Single substitutions in a nanobody against a plasmid stabilization protein

The target is a plasmid stabilization protein from Coriobacteriales, possibly one domain of it: MAYAVELTEYAESFLLDNVTSERVLERIERSVEMLAEYPEAGPSYNPDYAAARPPFPCRYLPLSDTPFTLYYLTDDEAQLVTVFDIEWTAGDPRARFTFV

The starting nanobody, numbered sequentially rather than by an antibody scheme, is: QVQLVESGGGLVQAGDSLRLSCAASGRTLHIRLTAWFRQAPGKEREFVAAIRSSDGSTYYADSVRGRFTISKDNAKNTVNLRMNSLKSEDTAIYYCAAKLLFPEAGLTNPDHYSYWGQGTQVTVSS

Structure prediction before any mutation:
């Protein structure tokens, strides 16, 4: 059973501001379709200390052939995937996971 | 960022045809799915039809299949809904809606669409 997928306002803004290639948009679109069918496809992140960033469990999916990584949450009762962030995969290491 | 404006609504007789247009502006490359919803007085907003930007795949509610045709004009950045064989039950405010990403699940749920037009009234008299 496929999950619905939505983006937070932050993730939408990233997409609109940083992804200008139709090829990359289609790759992201295919990845979101895959997450709808396999919401646990991305590796888990589980914080184990108080200052961890993000400070909550989530999943992430590096997108091959693009410079981007999706960060998302799953809700099995709502059958929903929420993409709450998109970031440059090769960005500053100190910036990765410094966002909520 | 993305704005949608519907046009083409009006008053028609049962059996007539009408064409609605949804003009998109702003970051239109990012629109991956465009849909029409409608809302009759006292009812919830219901899915009518959708078109996917990448391959032009179309989706229809059972109540309109065979009568309505959704299409996209890439040159004008418009999505059109051609409505044939109109019935009084088709009377509603018609809304254009858009999603930035396309998962097939949830495409009929209005809560999953980020951008909405203001609506255009279609009235079908018997």
């Amino acid at each position: 059973m496929a999950y619905a997928v939505e983006l937070t306002e932050y993730a939408e803004s990233f997409l609109l501001d940083n992804v200008t290639s139709e090829r990359v948009l289609e790759r992201i679109e295919r990845s979101v379709e895959m997450l709808a069918e396999y919401p646990e496809a991305g590796p888990s992140y589980n914080p184990d200390y108080a200052a961890a960033r993000p400070p909550f469990p989530c999943r992430y999916l590096p997108l091959s052939d693009t410079p981007f990584t999706l960060y998302y949450l799953t809700d099995d009762e709502a059958q929903l995937v929420t993409v709450f962030d998109i970031e440059w995969t090769a960005g500053d290491p100190r910036a990765r996971f410094t966002f909520v | 960022q993305v704005q949608l404006v519907e046009s083409g609504g009006g008053l028609v007789q049962a059996g007539d045809s009408l064409r609605l247009s949804c003009a998109a502006s702003g970051r239109t490359l990012h629109i991956r799915l465009t849909a029409w919803f409608r809302q009759a007085p006292g009812k919830e907003r219901e899915f009518v039809a959708a078109i996917r930007s990448s391959d032009g795949s179309t989706y229809y509610a059972d109540s309109v299949r065979g009568r309505f045709t959704i299409s996209k004009d890439n040159a004008k950045n418009t999505v059109n809904l051609r409505m044939n064989s109109l019935k009084s039950e088709d009377t509603a405010i018609y809304y254009c809606a858009a999603k930035l990403l396309f998962p097939e699940a949830g495409l009929t749920n209005p809560d999953h669409y980020s951008y909405w037009g203001q609506g255009t009234q279609v009235t079908v008299s018997s």

All structures here, and all verdicts on whether binding rises, falls or holds, come from computation rather than measurement.

What does p.Ser54Glu do in the nanobody's CDR2, where serine only grazes the target's Glu26 and Glu29? It is predicted to diminish binding sharply, and the mutant cannot be placed on the target with confidence. A negative charge facing an acidic helix probably meets repulsion. The starting design remains the template, the best design so far and the basis for the next mutant.

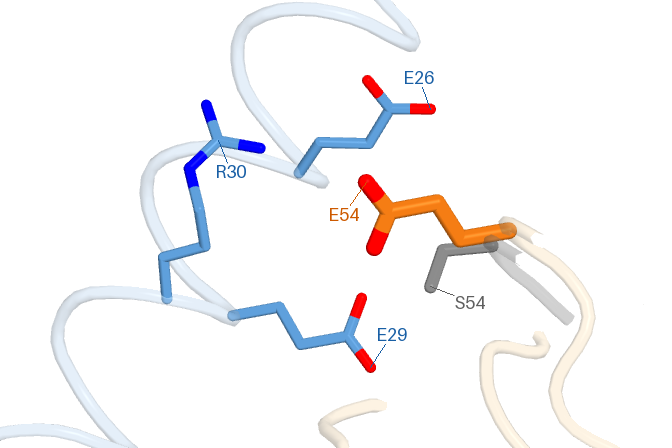
The p.Ser54Glu site near target Glu26, Glu29 and Arg30, with the old side chain gray, the new one orange and target residues blue. Only one of the repeated predictions is pictured each time, with dashes for its possible hydrogen bonds; some don't hold up in repeat predictions, and the text doesn't count them.

How does p.Arg27Phe fare in CDR1, where arginine lies against target Leu16, hydrogen-bonds to its backbone and forms a salt bridge with Asp17? Predicted binding is essentially unchanged, so the template stays. Phenylalanine keeps only the packing on Leu16, suggesting that the polar contacts here are dispensable.

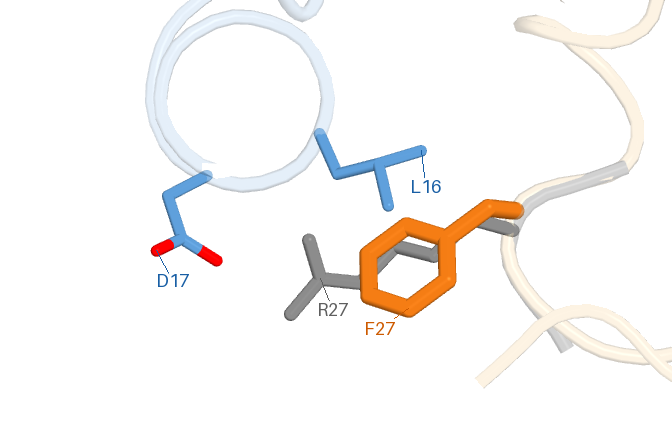
The p.Arg27Phe site with target Leu16 and Asp17.

What about p.Pro103Ser, replacing a CDR3 proline that rests on target Val5 and Val32? This substitution is predicted to boost binding and enters the template. Serine only brushes Val5, but the nanobody's Leu101 now packs against target Glu29, and the backbone of its Phe102 hydrogen-bonds to that glutamate. Removing the rigid proline ring may let the loop settle more comfortably.

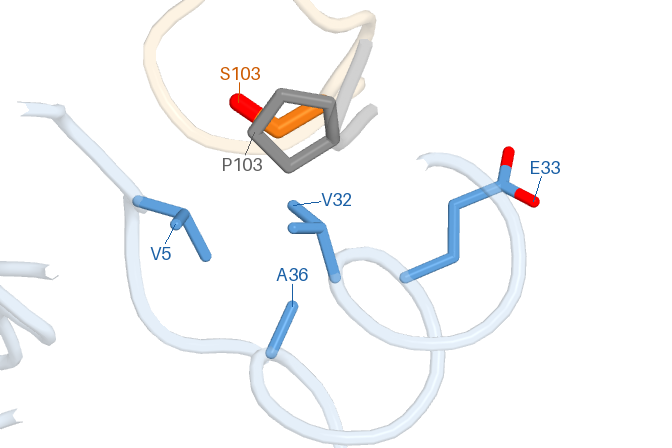
The p.Pro103Ser site with target Val5, Val32, Glu33 and Ala36.

In CDR1, His30 hydrogen-bonds to the backbone of target Leu15 and Val19 and nestles against Leu15, Leu16 and Leu25. What follows from p.His30Ile? The prediction is diminished binding, and histidine is retained. Isoleucine still touches Leu16 and Leu25 but has no polar group to offer the backbone, which likely accounts for the decline.

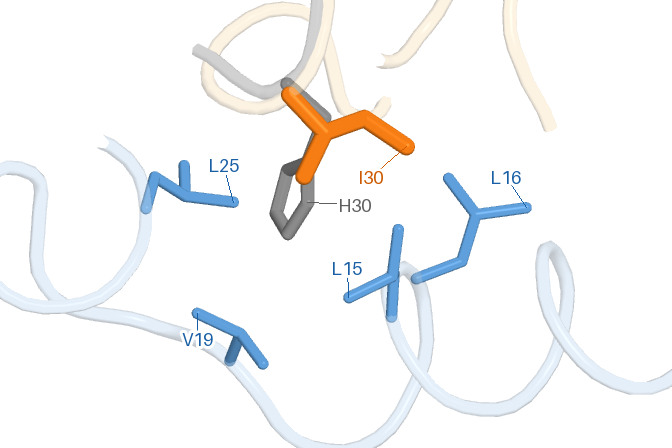
The p.His30Ile site with target Leu15, Leu16, Val19 and Leu25.

What happens with p.Arg32His, at a CDR1 arginine that forms salt bridges with target Glu22, Glu26 and Glu29? Binding is predicted to diminish greatly, with no reliable model of the complex, and the mutant is dropped. Histidine is shorter and mostly uncharged at neutral pH, so it probably cannot pair with this row of glutamates.

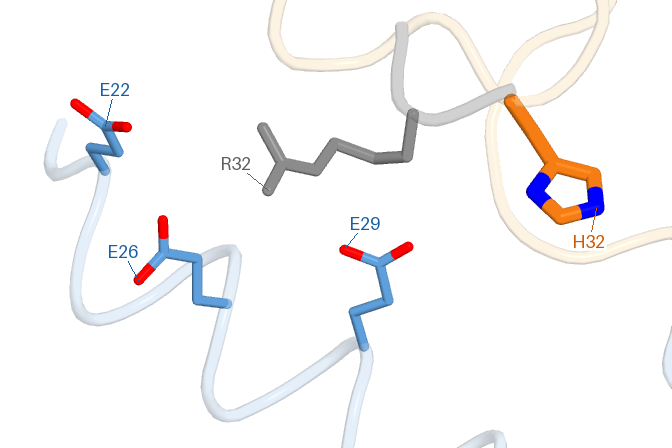
The p.Arg32His site with target Glu22, Glu26 and Glu29.

CDR3's Ala105 touches Ala2 near the target's amino terminus. How does p.Ala105Leu compare? It is predicted to diminish binding and is not kept. Leucine spreads over Ala2, Tyr3 and Ala4, yet the nanobody's Leu100 parts from target Leu15, and its Phe102 from Glu33. The added bulk may nudge the rest of the loop out of position.

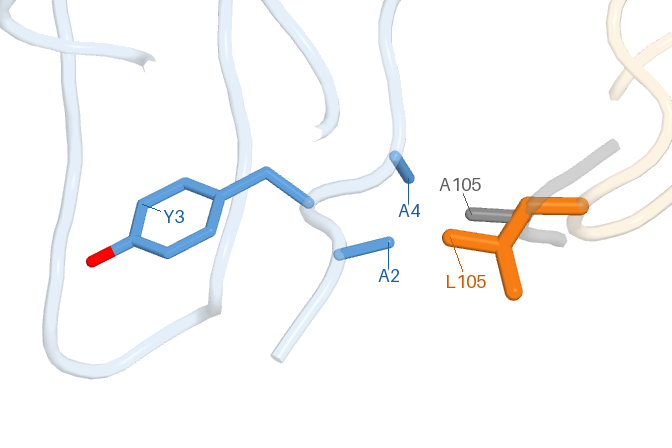
The p.Ala105Leu site with target Ala2, Tyr3 and Ala4.

What comes of p.Lys99Asn, where the CDR3 lysine hydrogen-bonds to the backbone of target Val5? A boost in binding is predicted, and this mutant becomes the template. Asparagine itself merely skims target Glu12. Elsewhere, the nanobody's Ser54 gains a hydrogen bond to Glu29 and its Leu101 reaches Val5 and Glu6, while its Arg32 gives up the salt bridges to Glu22 and Glu26. The benefit may lie in this reseating, though such mixed changes leave the cause uncertain.

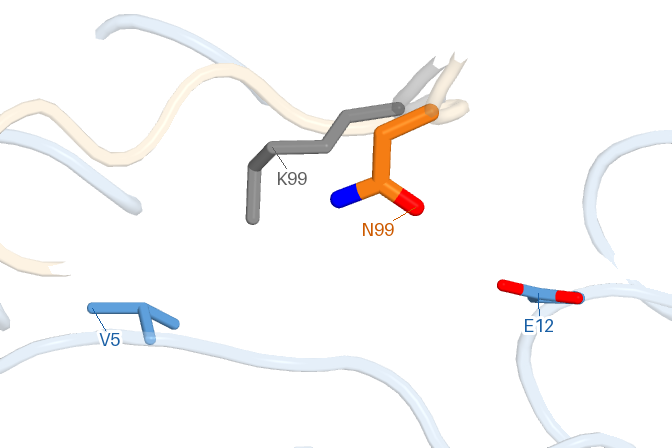
The p.Lys99Asn site with target Val5 and Glu12.

Arg52 in CDR2 forms salt bridges with target Glu29 and Glu33. What is the effect of p.Arg52Lys? The mutant is predicted to bind about as well as the template, which keeps its arginine. Lysine pairs with Glu33 alone, so a long, positively charged side chain seems sufficient.

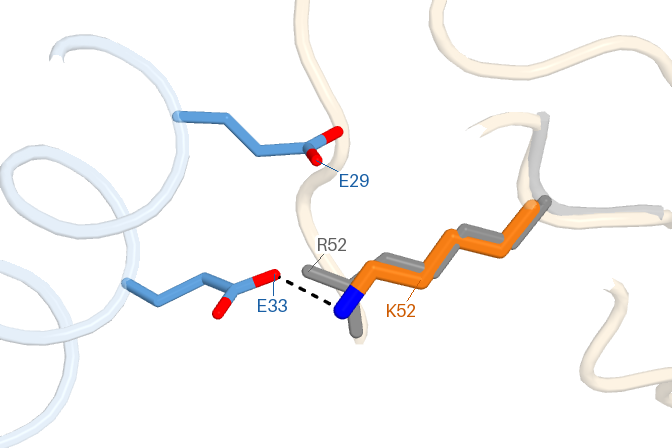
The p.Arg52Lys site with target Glu29 and Glu33.

And p.Leu29Ile, at a CDR1 leucine lying against target Glu22 and Leu25? It makes no real difference to predicted binding and is not adopted. Isoleucine holds on to Leu25 and leaves Glu22, which pairs with the nanobody's Arg32 again. Either hydrophobic shape appears to serve.

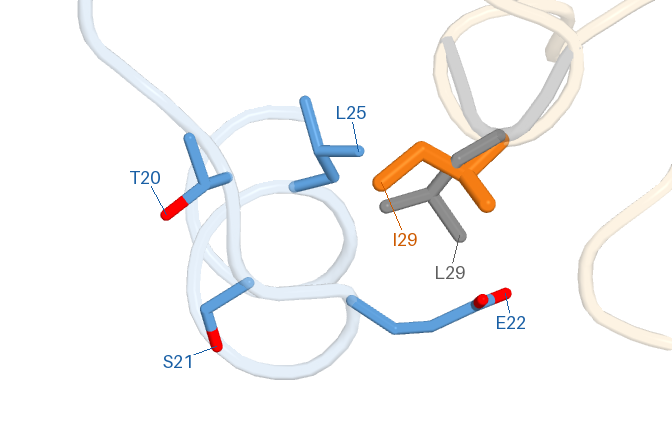
The p.Leu29Ile site with target Thr20, Ser21, Glu22 and Leu25.

How does p.Arg32His behave in the current template, where the arginine's salt bridge is to target Glu29 alone? Once more it is predicted to diminish binding severely, leaving no trustworthy placement, and arginine stays. Even with fewer direct partners, a positive charge beside the acidic helix appears important.

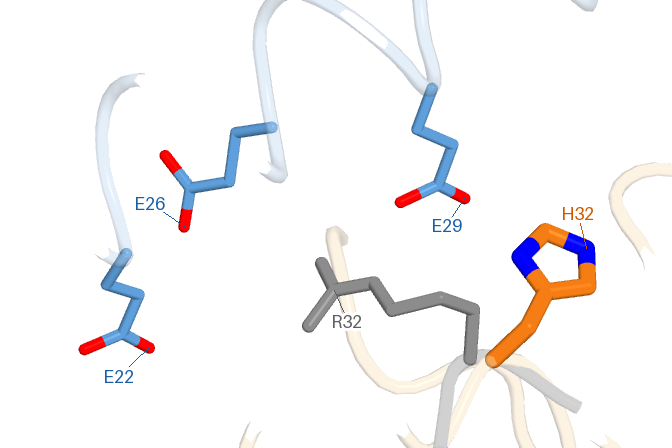
The p.Arg32His site in the current template, with target Glu22, Glu26 and Glu29.

Leu100 in CDR3 sits against Glu12, Leu15 and Leu16 on a target helix. What does p.Leu100Phe bring? Diminished binding is the prediction, so the template is unaltered. The ring touches Glu12 and Leu16 but not Leu15, and may be too broad and stiff to fit as leucine does.

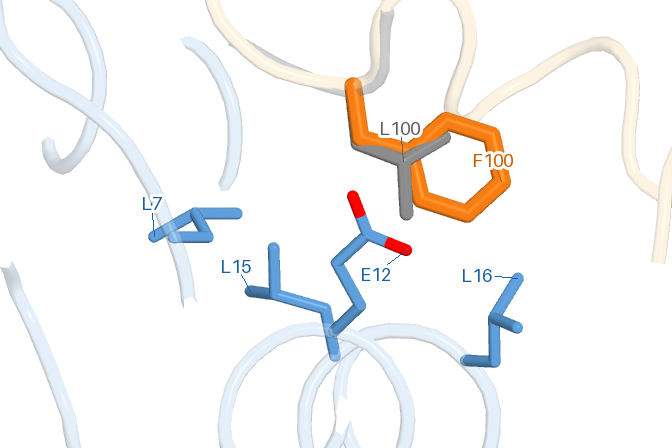
The p.Leu100Phe site with target Leu7, Glu12, Leu15 and Leu16.

What if p.Arg52Asn replaces the arginine paired with target Glu29 and Glu33? Binding is predicted to diminish steeply, and the substitution is discarded. Short, neutral asparagine hardly reaches Glu29 and forms no salt bridge. In CDR3, Leu101 also loses its hold on target Val5 and Glu6, and Ser103 loses a hydrogen bond it has acquired to the Val5 backbone. Since lysine is tolerated, the missing charge and reach are the likely causes.

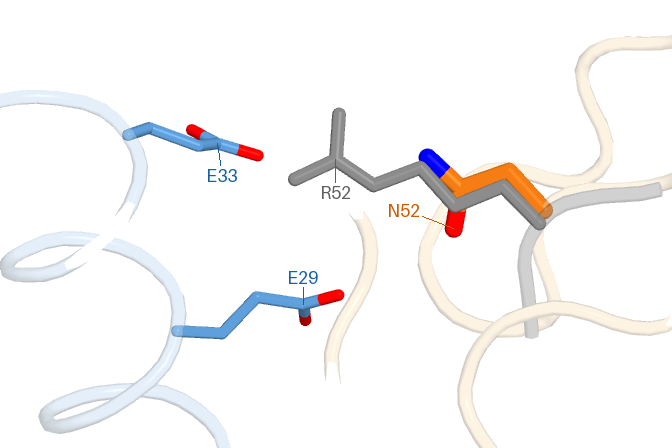
The p.Arg52Asn site with target Glu29 and Glu33.

How does p.His30Leu perform, at the histidine that bonds to the backbone of target Leu15 and Val19 amid a patch of leucines? It is predicted to diminish binding substantially and is set aside. Leucine packs against Leu16, Val19 and Leu25 but, like isoleucine, cannot make those hydrogen bonds. Hydrophobic contact alone seems inadequate here.

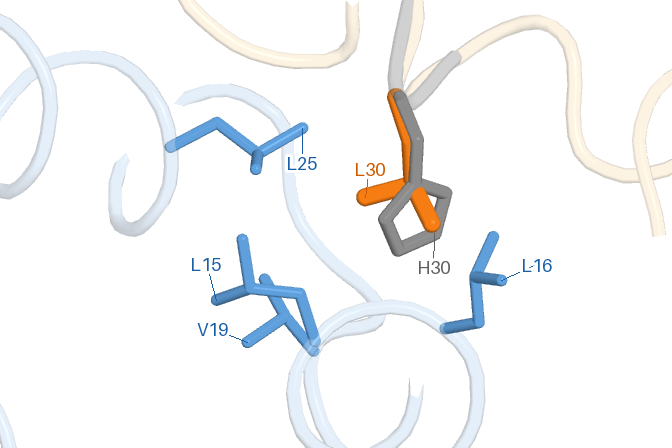
The p.His30Leu site with target Leu15, Leu16, Val19 and Leu25.

Leu101 in CDR3 contacts Val5, Glu6 and Leu7 on the target's strand, as well as Val32. Where does p.Leu101Val lead? It is predicted to boost binding and joins the template. Valine touches only Leu7, so the contacts do not explain the gain. Perhaps a compact, beta-branched residue suits the loop's shape better.

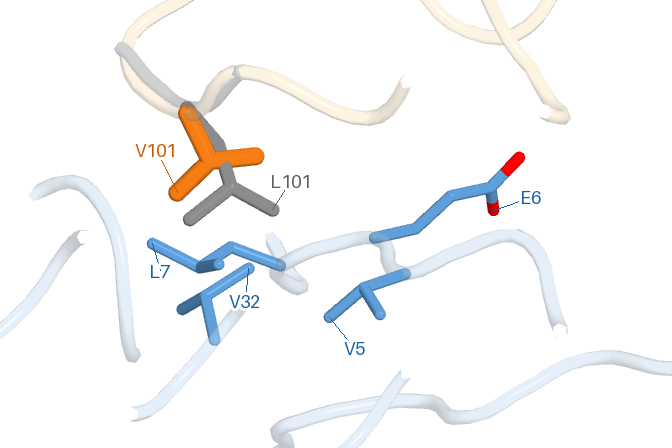
The p.Leu101Val site with target Val5, Glu6, Leu7 and Val32.

What does p.Ser103Leu do, now that the serine rests on target Val5 and hydrogen-bonds to its backbone? Predicted binding is greatly diminished, and serine is kept. Leucine contacts Ala4, Val5 and Ala36, but the hydrogen bond disappears, as does the one from the nanobody's Ser54 to Glu29. With serine ahead of both proline and leucine, this spot appears to prefer a small polar residue.

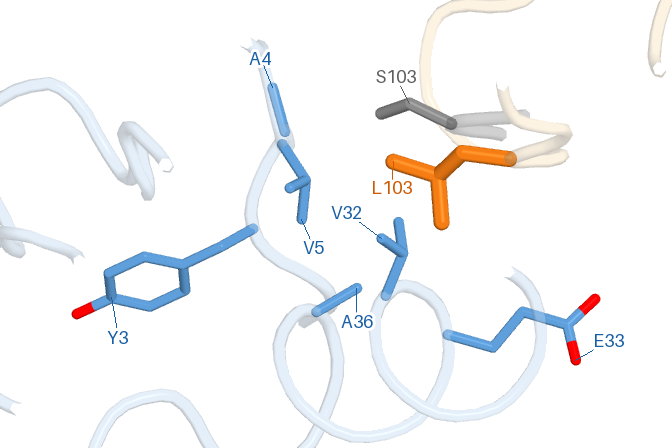
The p.Ser103Leu site with target Tyr3, Ala4, Val5, Val32, Glu33 and Ala36.

What is the result of p.Arg52Tyr, at the arginine bridging target Glu29 and Glu33? The substitution is predicted to diminish binding heavily and is not taken up. Tyrosine hydrogen-bonds to target Glu29, Arg30 and Glu33, while the nanobody's Ser54 and His112 lose hydrogen bonds to Glu29 and Glu6, respectively. Alongside lysine and asparagine, this suggests that neutral hydrogen bonding cannot replace the positive charge.

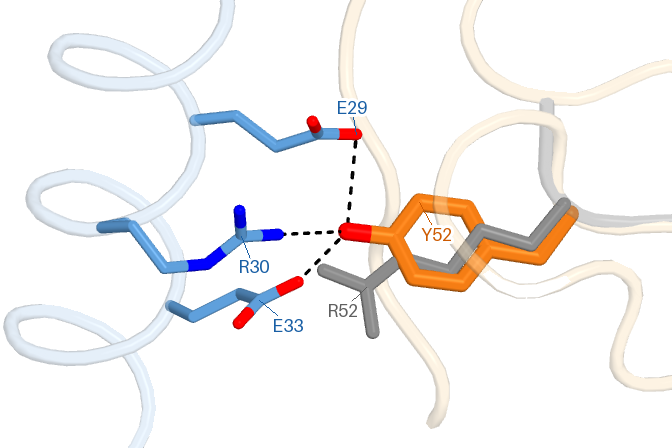
The p.Arg52Tyr site with target Glu29, Arg30 and Glu33.

The best design overall carries p.Lys99Asn/p.Leu101Val/p.Pro103Ser, all in CDR3. It has a confidently modelled interface and is predicted to bind far better than the starting nanobody.

Its sequence is: QVQLVESGGGLVQAGDSLRLSCAASGRTLHIRLTAWFRQAPGKEREFVAAIRSSDGSTYYADSVRGRFTISKDNAKNTVNLRMNSLKSEDTAIYYCAANLVFSEAGLTNPDHYSYWGQGTQVTVSS

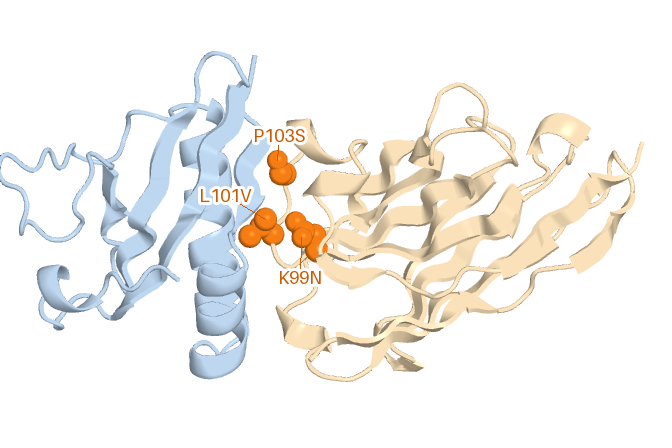
The whole final complex, with the target pale blue, the nanobody pale orange and the side chains that differ from the start as orange spheres.

What, then, does this target want from a binder? Opposite its acidic helix, especially Glu29 and Glu33, the predictions favor positive charge: arginine at nanobody position 32 and arginine or lysine at 52, with serine rather than glutamate at 54. At the target's Leu15, Leu16 and Leu25 patch, they favor His30, which combines packing with hydrogen bonds to the target backbone, supported by Leu100 and by leucine or isoleucine at 29. Position 27 accepts arginine or phenylalanine.

Along the target's strand, the predictions favor compact CDR3 side chains: Val101 against Leu7, Ser103 bonding to the Val5 backbone and Ala105 against Ala4, with asparagine rather than lysine at 99. The nanobody's His112 and Ser114 also hydrogen-bond to target Glu6 and Glu12, though neither was varied. The changes to avoid, by these predictions, are loss of charge at 32 or 52, an acid at 54, a purely hydrophobic residue at 30, and added bulk at 100, 103 or 105, even where it touches more of the target.